# Fitting a minibinder to the helices and edge strand of Rpo11

The binder covered a largely hydrophobic patch between the helices and an exposed β-strand of its target, DNA-directed RNA polymerase subunit Rpo11 from Pyrobaculum aerophilum.

Target sequence: MSPVLRLEILKLDDKYLELKAKGETYTLFSPLVEYLSNDPDVEYVQFDVDHPLQENAYFKLKVKRGNPLEAIQRAVNAILSDLEELERGFFS

Starting binder, 68 residues: MSAAAILIIPLLQLALQQGIPAFELMDDGYVNLISDKGTERVTSDEAERRGRAAIERVAANMRRNANN

Here is the predicted structure of the unmutated complex.
Amino acid sequence: MSPVLRLEILKLDDKYLELKAKGETYTLFSPLVEYLSNDPDVEYVQFDVDHPLQENAYFKLKVKRGNPLEAIQRAVNAILSDLEELERGFFS
Amino acid sequence: MSAAAILIIPLLQLALQQGIPAFELMDDGYVNLISDKGTERVTSDEAERRGRAAIERVAANMRRNANN
């Protein structure tokens, strides 16, 4: 079976993360960027699709405090909370 | 989508802890961990378990390691 999502770590640092992504990237990274762009500990976050036919995307995240994975964890927790409300069939 | 959101952080943490440069979420409930050593195929439950342990370890180290 083909992958739903492939992630490759291009760069990894205490304060910076860069990923290459392919597959169902937009459905994960669009809300992730939205939450991260509002996070006060995030210096910058960027998500770009490289080529329209290949659907390769690049995710770049730098934080001022903590580490990038803590910031992503906060964003993921918010996404999962919203999805749980949707699964219950109640969404406003 | 919910499987991807659940697994992305554990998998990133696992990759960070073990130097795994890439991973794939499959639609059959498995995860491929891709490295120079080859591809390790694990269930998504196992990947999540390992990743959460890595999250706890990294978080604890960063709190104590305020540039001591």

The binder's first helix lay across this patch, while its first strand paired with the target's strand through backbone hydrogen bonds. Every structure and binding outcome here came from computation rather than experiment. Each design was made from the running best, and its replacements were carried forward only if it ranked higher.

## The first helix and the paired strand

The first design changed binder isoleucine 6 to arginine and leucine 25 to isoleucine. Ile6 had rested on target Leu80, and Leu25 had made backbone hydrogen bonds with target Val4 and Leu5. Predicted affinity, with the start as reference, increased greatly, and this became the running best.

Arg6 formed a salt bridge with target Glu87, and Ile25 kept the strand pairing as the pose shifted. The charge pair may have helped, as may isoleucine's preference for strands, but neither replacement was tested alone.

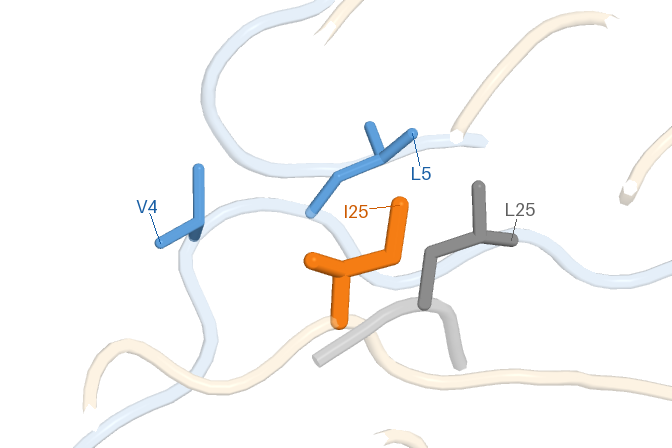
Leucine 25 to isoleucine beside target Val4 and Leu5, with the old side chain gray, the new one orange and target residues blue. Throughout, dashed lines are the polar contacts of just the one model drawn; the text follows the consensus of the predictions, so the two can differ.

## The rim around target Leu69 and Gln73

Next came isoleucine 55 to methionine in the binder's second helix, where Ile55 had touched target Val76 and hydrogen-bonded through its backbone to target Gln73. Following this replacement, the complex showed impaired predicted binding.

Met55 only grazed Gln73, the binder moved, and its Arg6 lost the salt bridge. In this background, the longer side chain may have been hard to fit without disturbing other contacts.

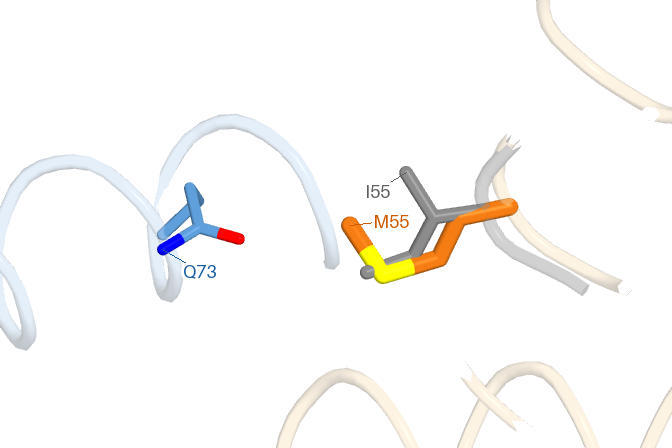
Isoleucine 55 to methionine near target Gln73, with the old binder laid onto the new pose.

Another design changed binder glutamine 17 to phenylalanine, at a first-helix position that had just brushed target Leu69. In this variant, modelled recognition of the target was far poorer than in the running best.

Phe17 found no steady partner, the pose shifted, and binder Arg6 and Ile8 lost contacts. A large hydrophobic ring probably had little to bury itself against at this rim.

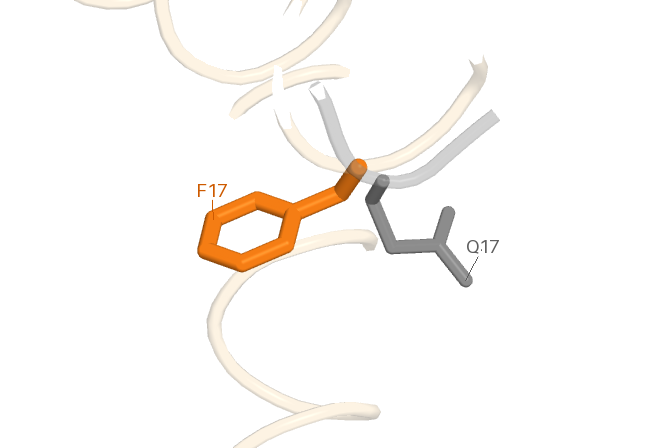
Glutamine 17 to phenylalanine, with the old binder laid onto the new pose and no target residue near enough to draw.

## The hydrophobic center

Binder isoleucine 9 to leucine altered a side chain that had sat against target Val76, Ile79 and Leu80. In comparison to the running best, this binder showed a gain in predicted affinity, and the replacement was kept.

Binder Leu9 held those contacts and also reached target Leu28 and Leu32. Leucine branches farther from the backbone than isoleucine, which likely let the same volume bridge both target helices.

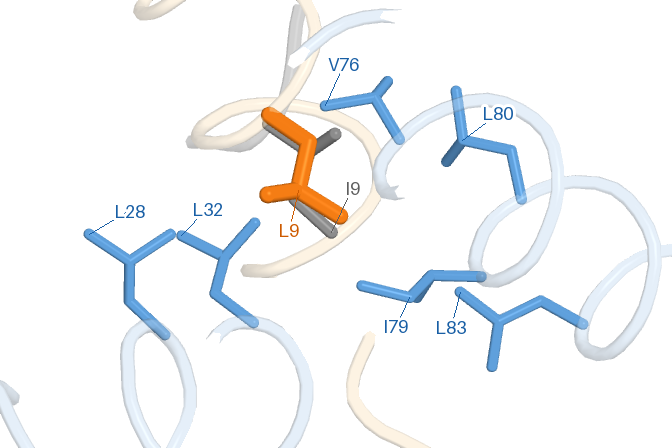
Isoleucine 9 to leucine among target Leu28, Leu32, Val76, Ile79, Leu80 and Leu83.

The next design combined binder isoleucine 8 to phenylalanine with leucine 16 to tryptophan. Ile8 had touched target Leu5 and Leu28, while Leu16 had met target Ile9, Leu17, Leu69 and Ile72. Assessed against the target, the variant gave a loss in computed affinity.

Phe8 reached a broad cluster including target Leu19, Phe29 and Leu32, but Trp16 touched only target Leu12 and Leu69. The pose shifted, taking binder Leu9 off target Leu28, Leu32 and Val76. The added bulk plausibly displaced the helix, though either ring could have been responsible.

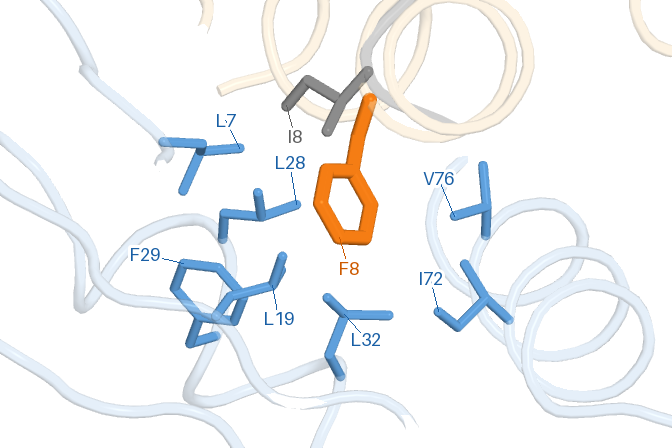
Isoleucine 8 to phenylalanine among target Leu7, Leu19, Leu28, Phe29, Leu32, Ile72 and Val76, with the old binder laid onto the new pose.

Binder glutamine 13 to valine replaced a residue that had lain against target Ile72 and Gln73, hydrogen-bonding to the latter. With valine there, the binder's affinity was expected to rise, and this became the running best.

Val13 settled on target Val76, while binder Leu16, Gln17 and Ile25 picked up target Leu12, Leu69 and Leu5, respectively. A compact nonpolar side chain seemingly allowed closer seating, which outweighed the lost hydrogen bond.

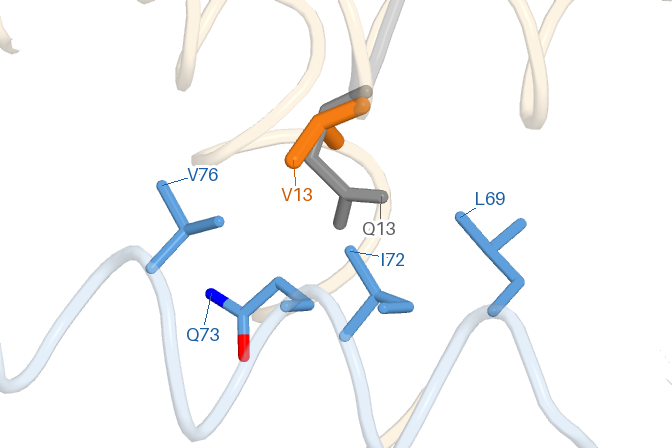
Glutamine 13 to valine near target Leu69, Ile72, Gln73 and Val76.

## Along the target's C-terminal helix

Binder isoleucine 55 to methionine returned, now with alanine 59 to lysine. Ile55 had contacted target Gln73 and Val76, whereas Ala59 had scarcely reached Gln73. Predicted affinity was roughly maintained relative to the running best, so neither replacement was kept.

This time Met55 retained the backbone hydrogen bond to Gln73 and lay along target Val76, Asn77 and Leu80, while Lys59 stayed peripheral. The contacts did not explain why that longer reach brought no gain.

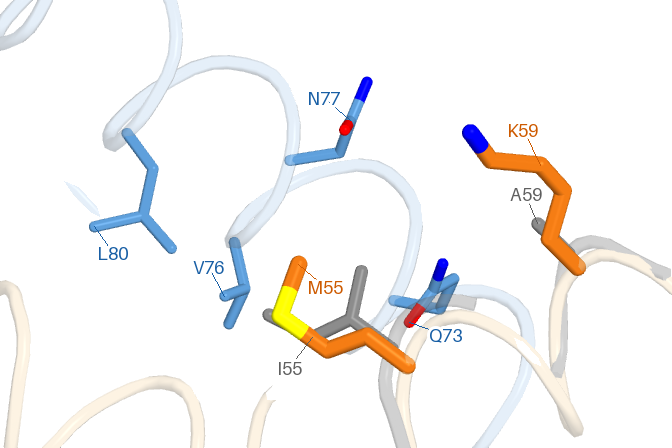
Isoleucine 55 to methionine and alanine 59 to lysine beside target Gln73, Val76, Asn77 and Leu80.

Binder valine 58 to methionine lengthened a side chain that had leaned on target Leu69 and Gln73. After this replacement, the modelled complex showed weaker binding.

Met58 added target Glu70, but binder Pro10, Leu16 and Gln17 each lost packing. Extra length on the second helix may have loosened the seating of the first.

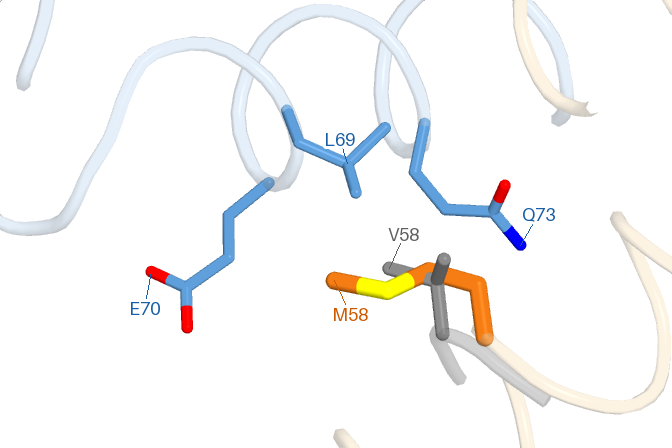
Valine 58 to methionine beside target Leu69, Glu70 and Gln73.

Binder isoleucine 55 to aspartate put a charge where Ile55 had met target Gln73 and Val76. Compared with the running best, this binder showed essentially no change in predicted affinity and was not carried forward.

Asp55 touched and hydrogen-bonded to Gln73 but gave up Val76. The position was probably exposed enough to tolerate a polar group.

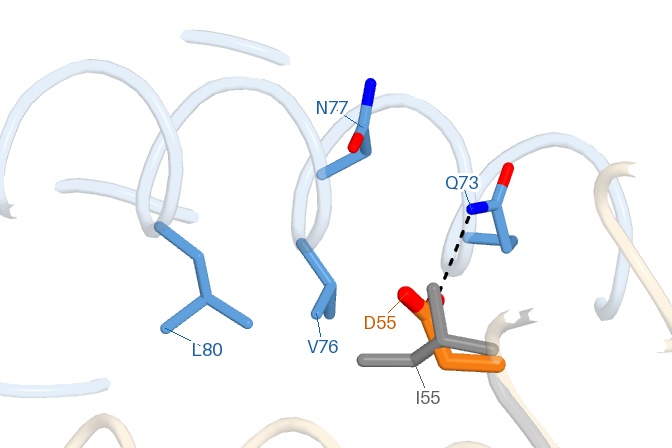
Isoleucine 55 to aspartate near target Gln73, Val76, Asn77 and Leu80.

In the binder's first helix, proline 10 to alanine removed a ring that had rested on target Leu80. Computed recognition of the target was poorer in this variant than in the running best.

Ala10 made no lasting contact, and binder Leu9 gained target Leu80 but lost target Leu32. Although alanine usually suits helices better, proline here may have supplied both packing and a local geometry that positioned its neighbor.

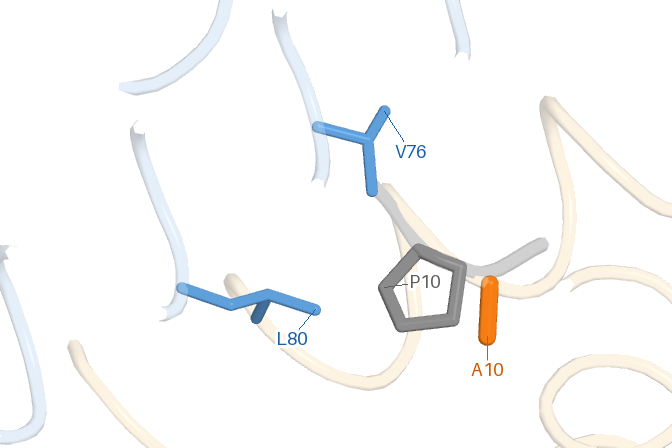
Proline 10 to alanine near target Val76 and Leu80.

Another design paired binder glutamine 17 to glutamate with alanine 59 to lysine. Gln17 had lain against target Leu69, and Ala59 had skimmed target Gln73. Evaluated against the target, the pair left predicted affinity about the same and was set aside.

Glu17 kept the Leu69 contact, and Lys59 only brushed target Gln73 and Asn77. Neither formed a salt bridge with the target, which may explain the lack of effect.

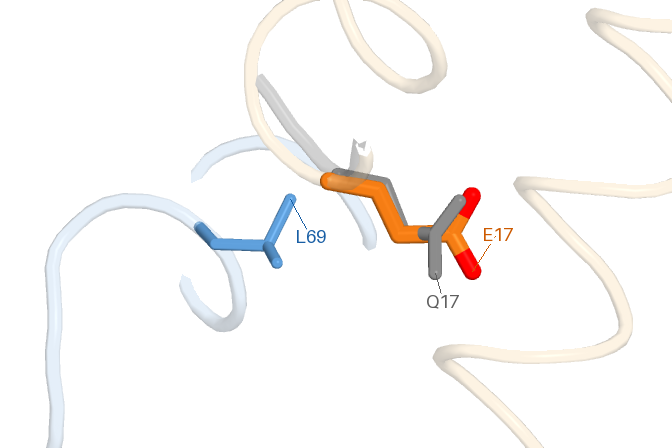
Glutamine 17 to glutamate beside target Leu69.

## The loop at the target's N-terminus

Binder aspartate 27 to histidine changed a loop residue that had touched target Met1 and Ser2, sharing a backbone hydrogen bond with Ser2. With histidine in place, affinity was expected to hold about steady, and the running best stood.

His27 hydrogen-bonded to the Ser2 backbone and touched target Val4, while binder Met26 and Asp28 lost target Met1. This probably flexible end seemed to trade contacts for others of similar worth.

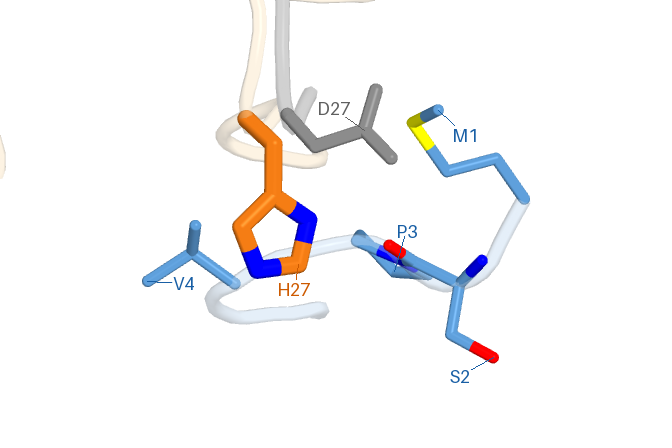
Aspartate 27 to histidine beside target Met1, Ser2, Pro3 and Val4.

## The helical face from target Leu69 to Leu80

Binder glutamine 17 to glutamate was then combined with isoleucine 55 to methionine. Gln17 had contacted target Leu69, and Ile55 target Gln73 and Val76. Predicted affinity increased over the running best, and both replacements were carried forward.

Glu17 stayed on Leu69, and Met55 stretched across target Val76, Asn77 and Leu80 while keeping its backbone bond to Gln73. Each replacement had made no difference alongside Lys59, and Met55 alone had hurt an earlier design. The benefit therefore appeared to depend on context, in a way the contacts did not explain.

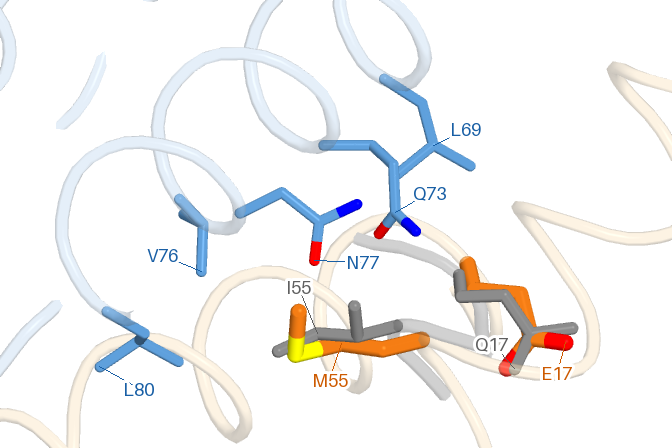
Isoleucine 55 to methionine and glutamine 17 to glutamate with target Leu69, Gln73, Val76, Asn77 and Leu80.

## The strand beside target Leu7

Binder phenylalanine 23 to glutamate replaced a residue that had both packed against target Leu7 and paired with its backbone. Following the replacement, the complex showed slightly impaired predicted binding.

Glu23 preserved the backbone pairing but lost the packing, suggesting that the ring contributed modestly.

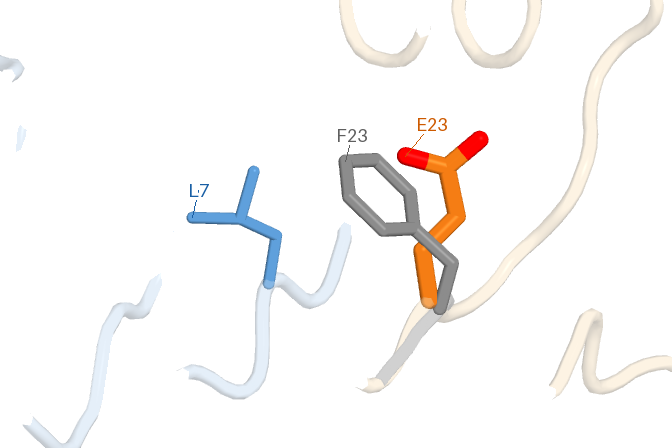
Phenylalanine 23 to glutamate beside target Leu7.

Binder phenylalanine 23 to tyrosine added a hydroxyl to the ring that had covered target Leu7. In this variant, predicted recognition of the target was poorer than in the running best.

Tyr23 kept both pairing and packing, so covering Leu7 could not alone explain the preference for phenylalanine. With either replacement, binder Met26 and Asp27 lost contacts at the target's N-terminus, hinting at an indirect cost.

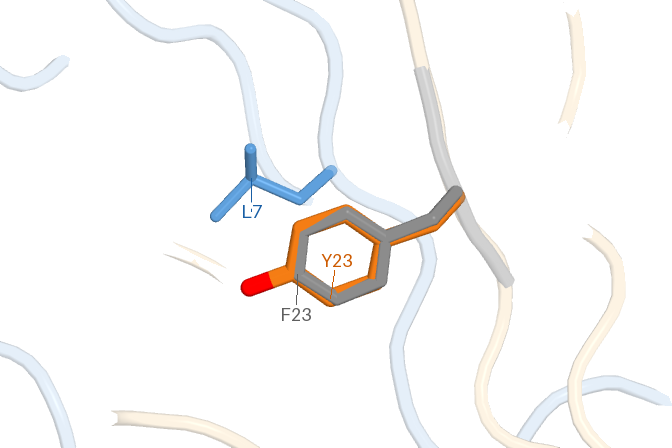
Phenylalanine 23 to tyrosine beside target Leu7.

## The interface as a whole

The overall best was the design that added Glu17 and Met55 to the binder's earlier Arg6, Ile25, Leu9 and Val13. Its predicted binding was far better than the start's, and its interface was modelled with confidence.

Final sequence: MSAAARLILPLLVLALEQGIPAFEIMDDGYVNLISDKGTERVTSDEAERRGRAAMERVAANMRRNANN

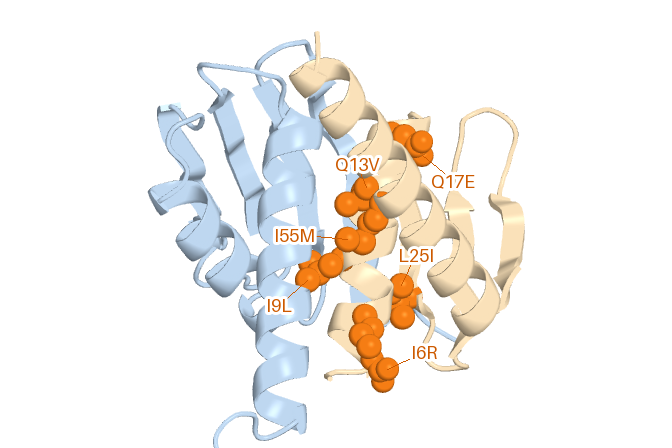
The final complex, with the target pale blue, the binder pale orange and side chains that differ from the start as orange spheres.

The predictions favored a first helix with moderately sized aliphatic side chains: binder Ile8, Leu9, Leu12, Val13 and Leu16 on the hydrophobic patch, and Pro10 on target Leu80. Beside it, binder Pro21, Phe23 and Ile25 paired with the target's backbone, and binder Glu24 formed a salt bridge with target Arg6. The binder's own Arg6 was absent from the final interface, so its early salt bridge looked dispensable.

At the rim, the predictions favored compact Val58 and the combination of Glu17 with Met55, while binder positions 27, 55 and 59 accepted the polar replacements tried. They argued against phenylalanine at binder position 17, large aromatics at 8 and 16 together, methionine at 58, alanine at 10, and tyrosine or, more mildly, glutamate at 23. Overall, they favored side chains that fit without unseating the first helix.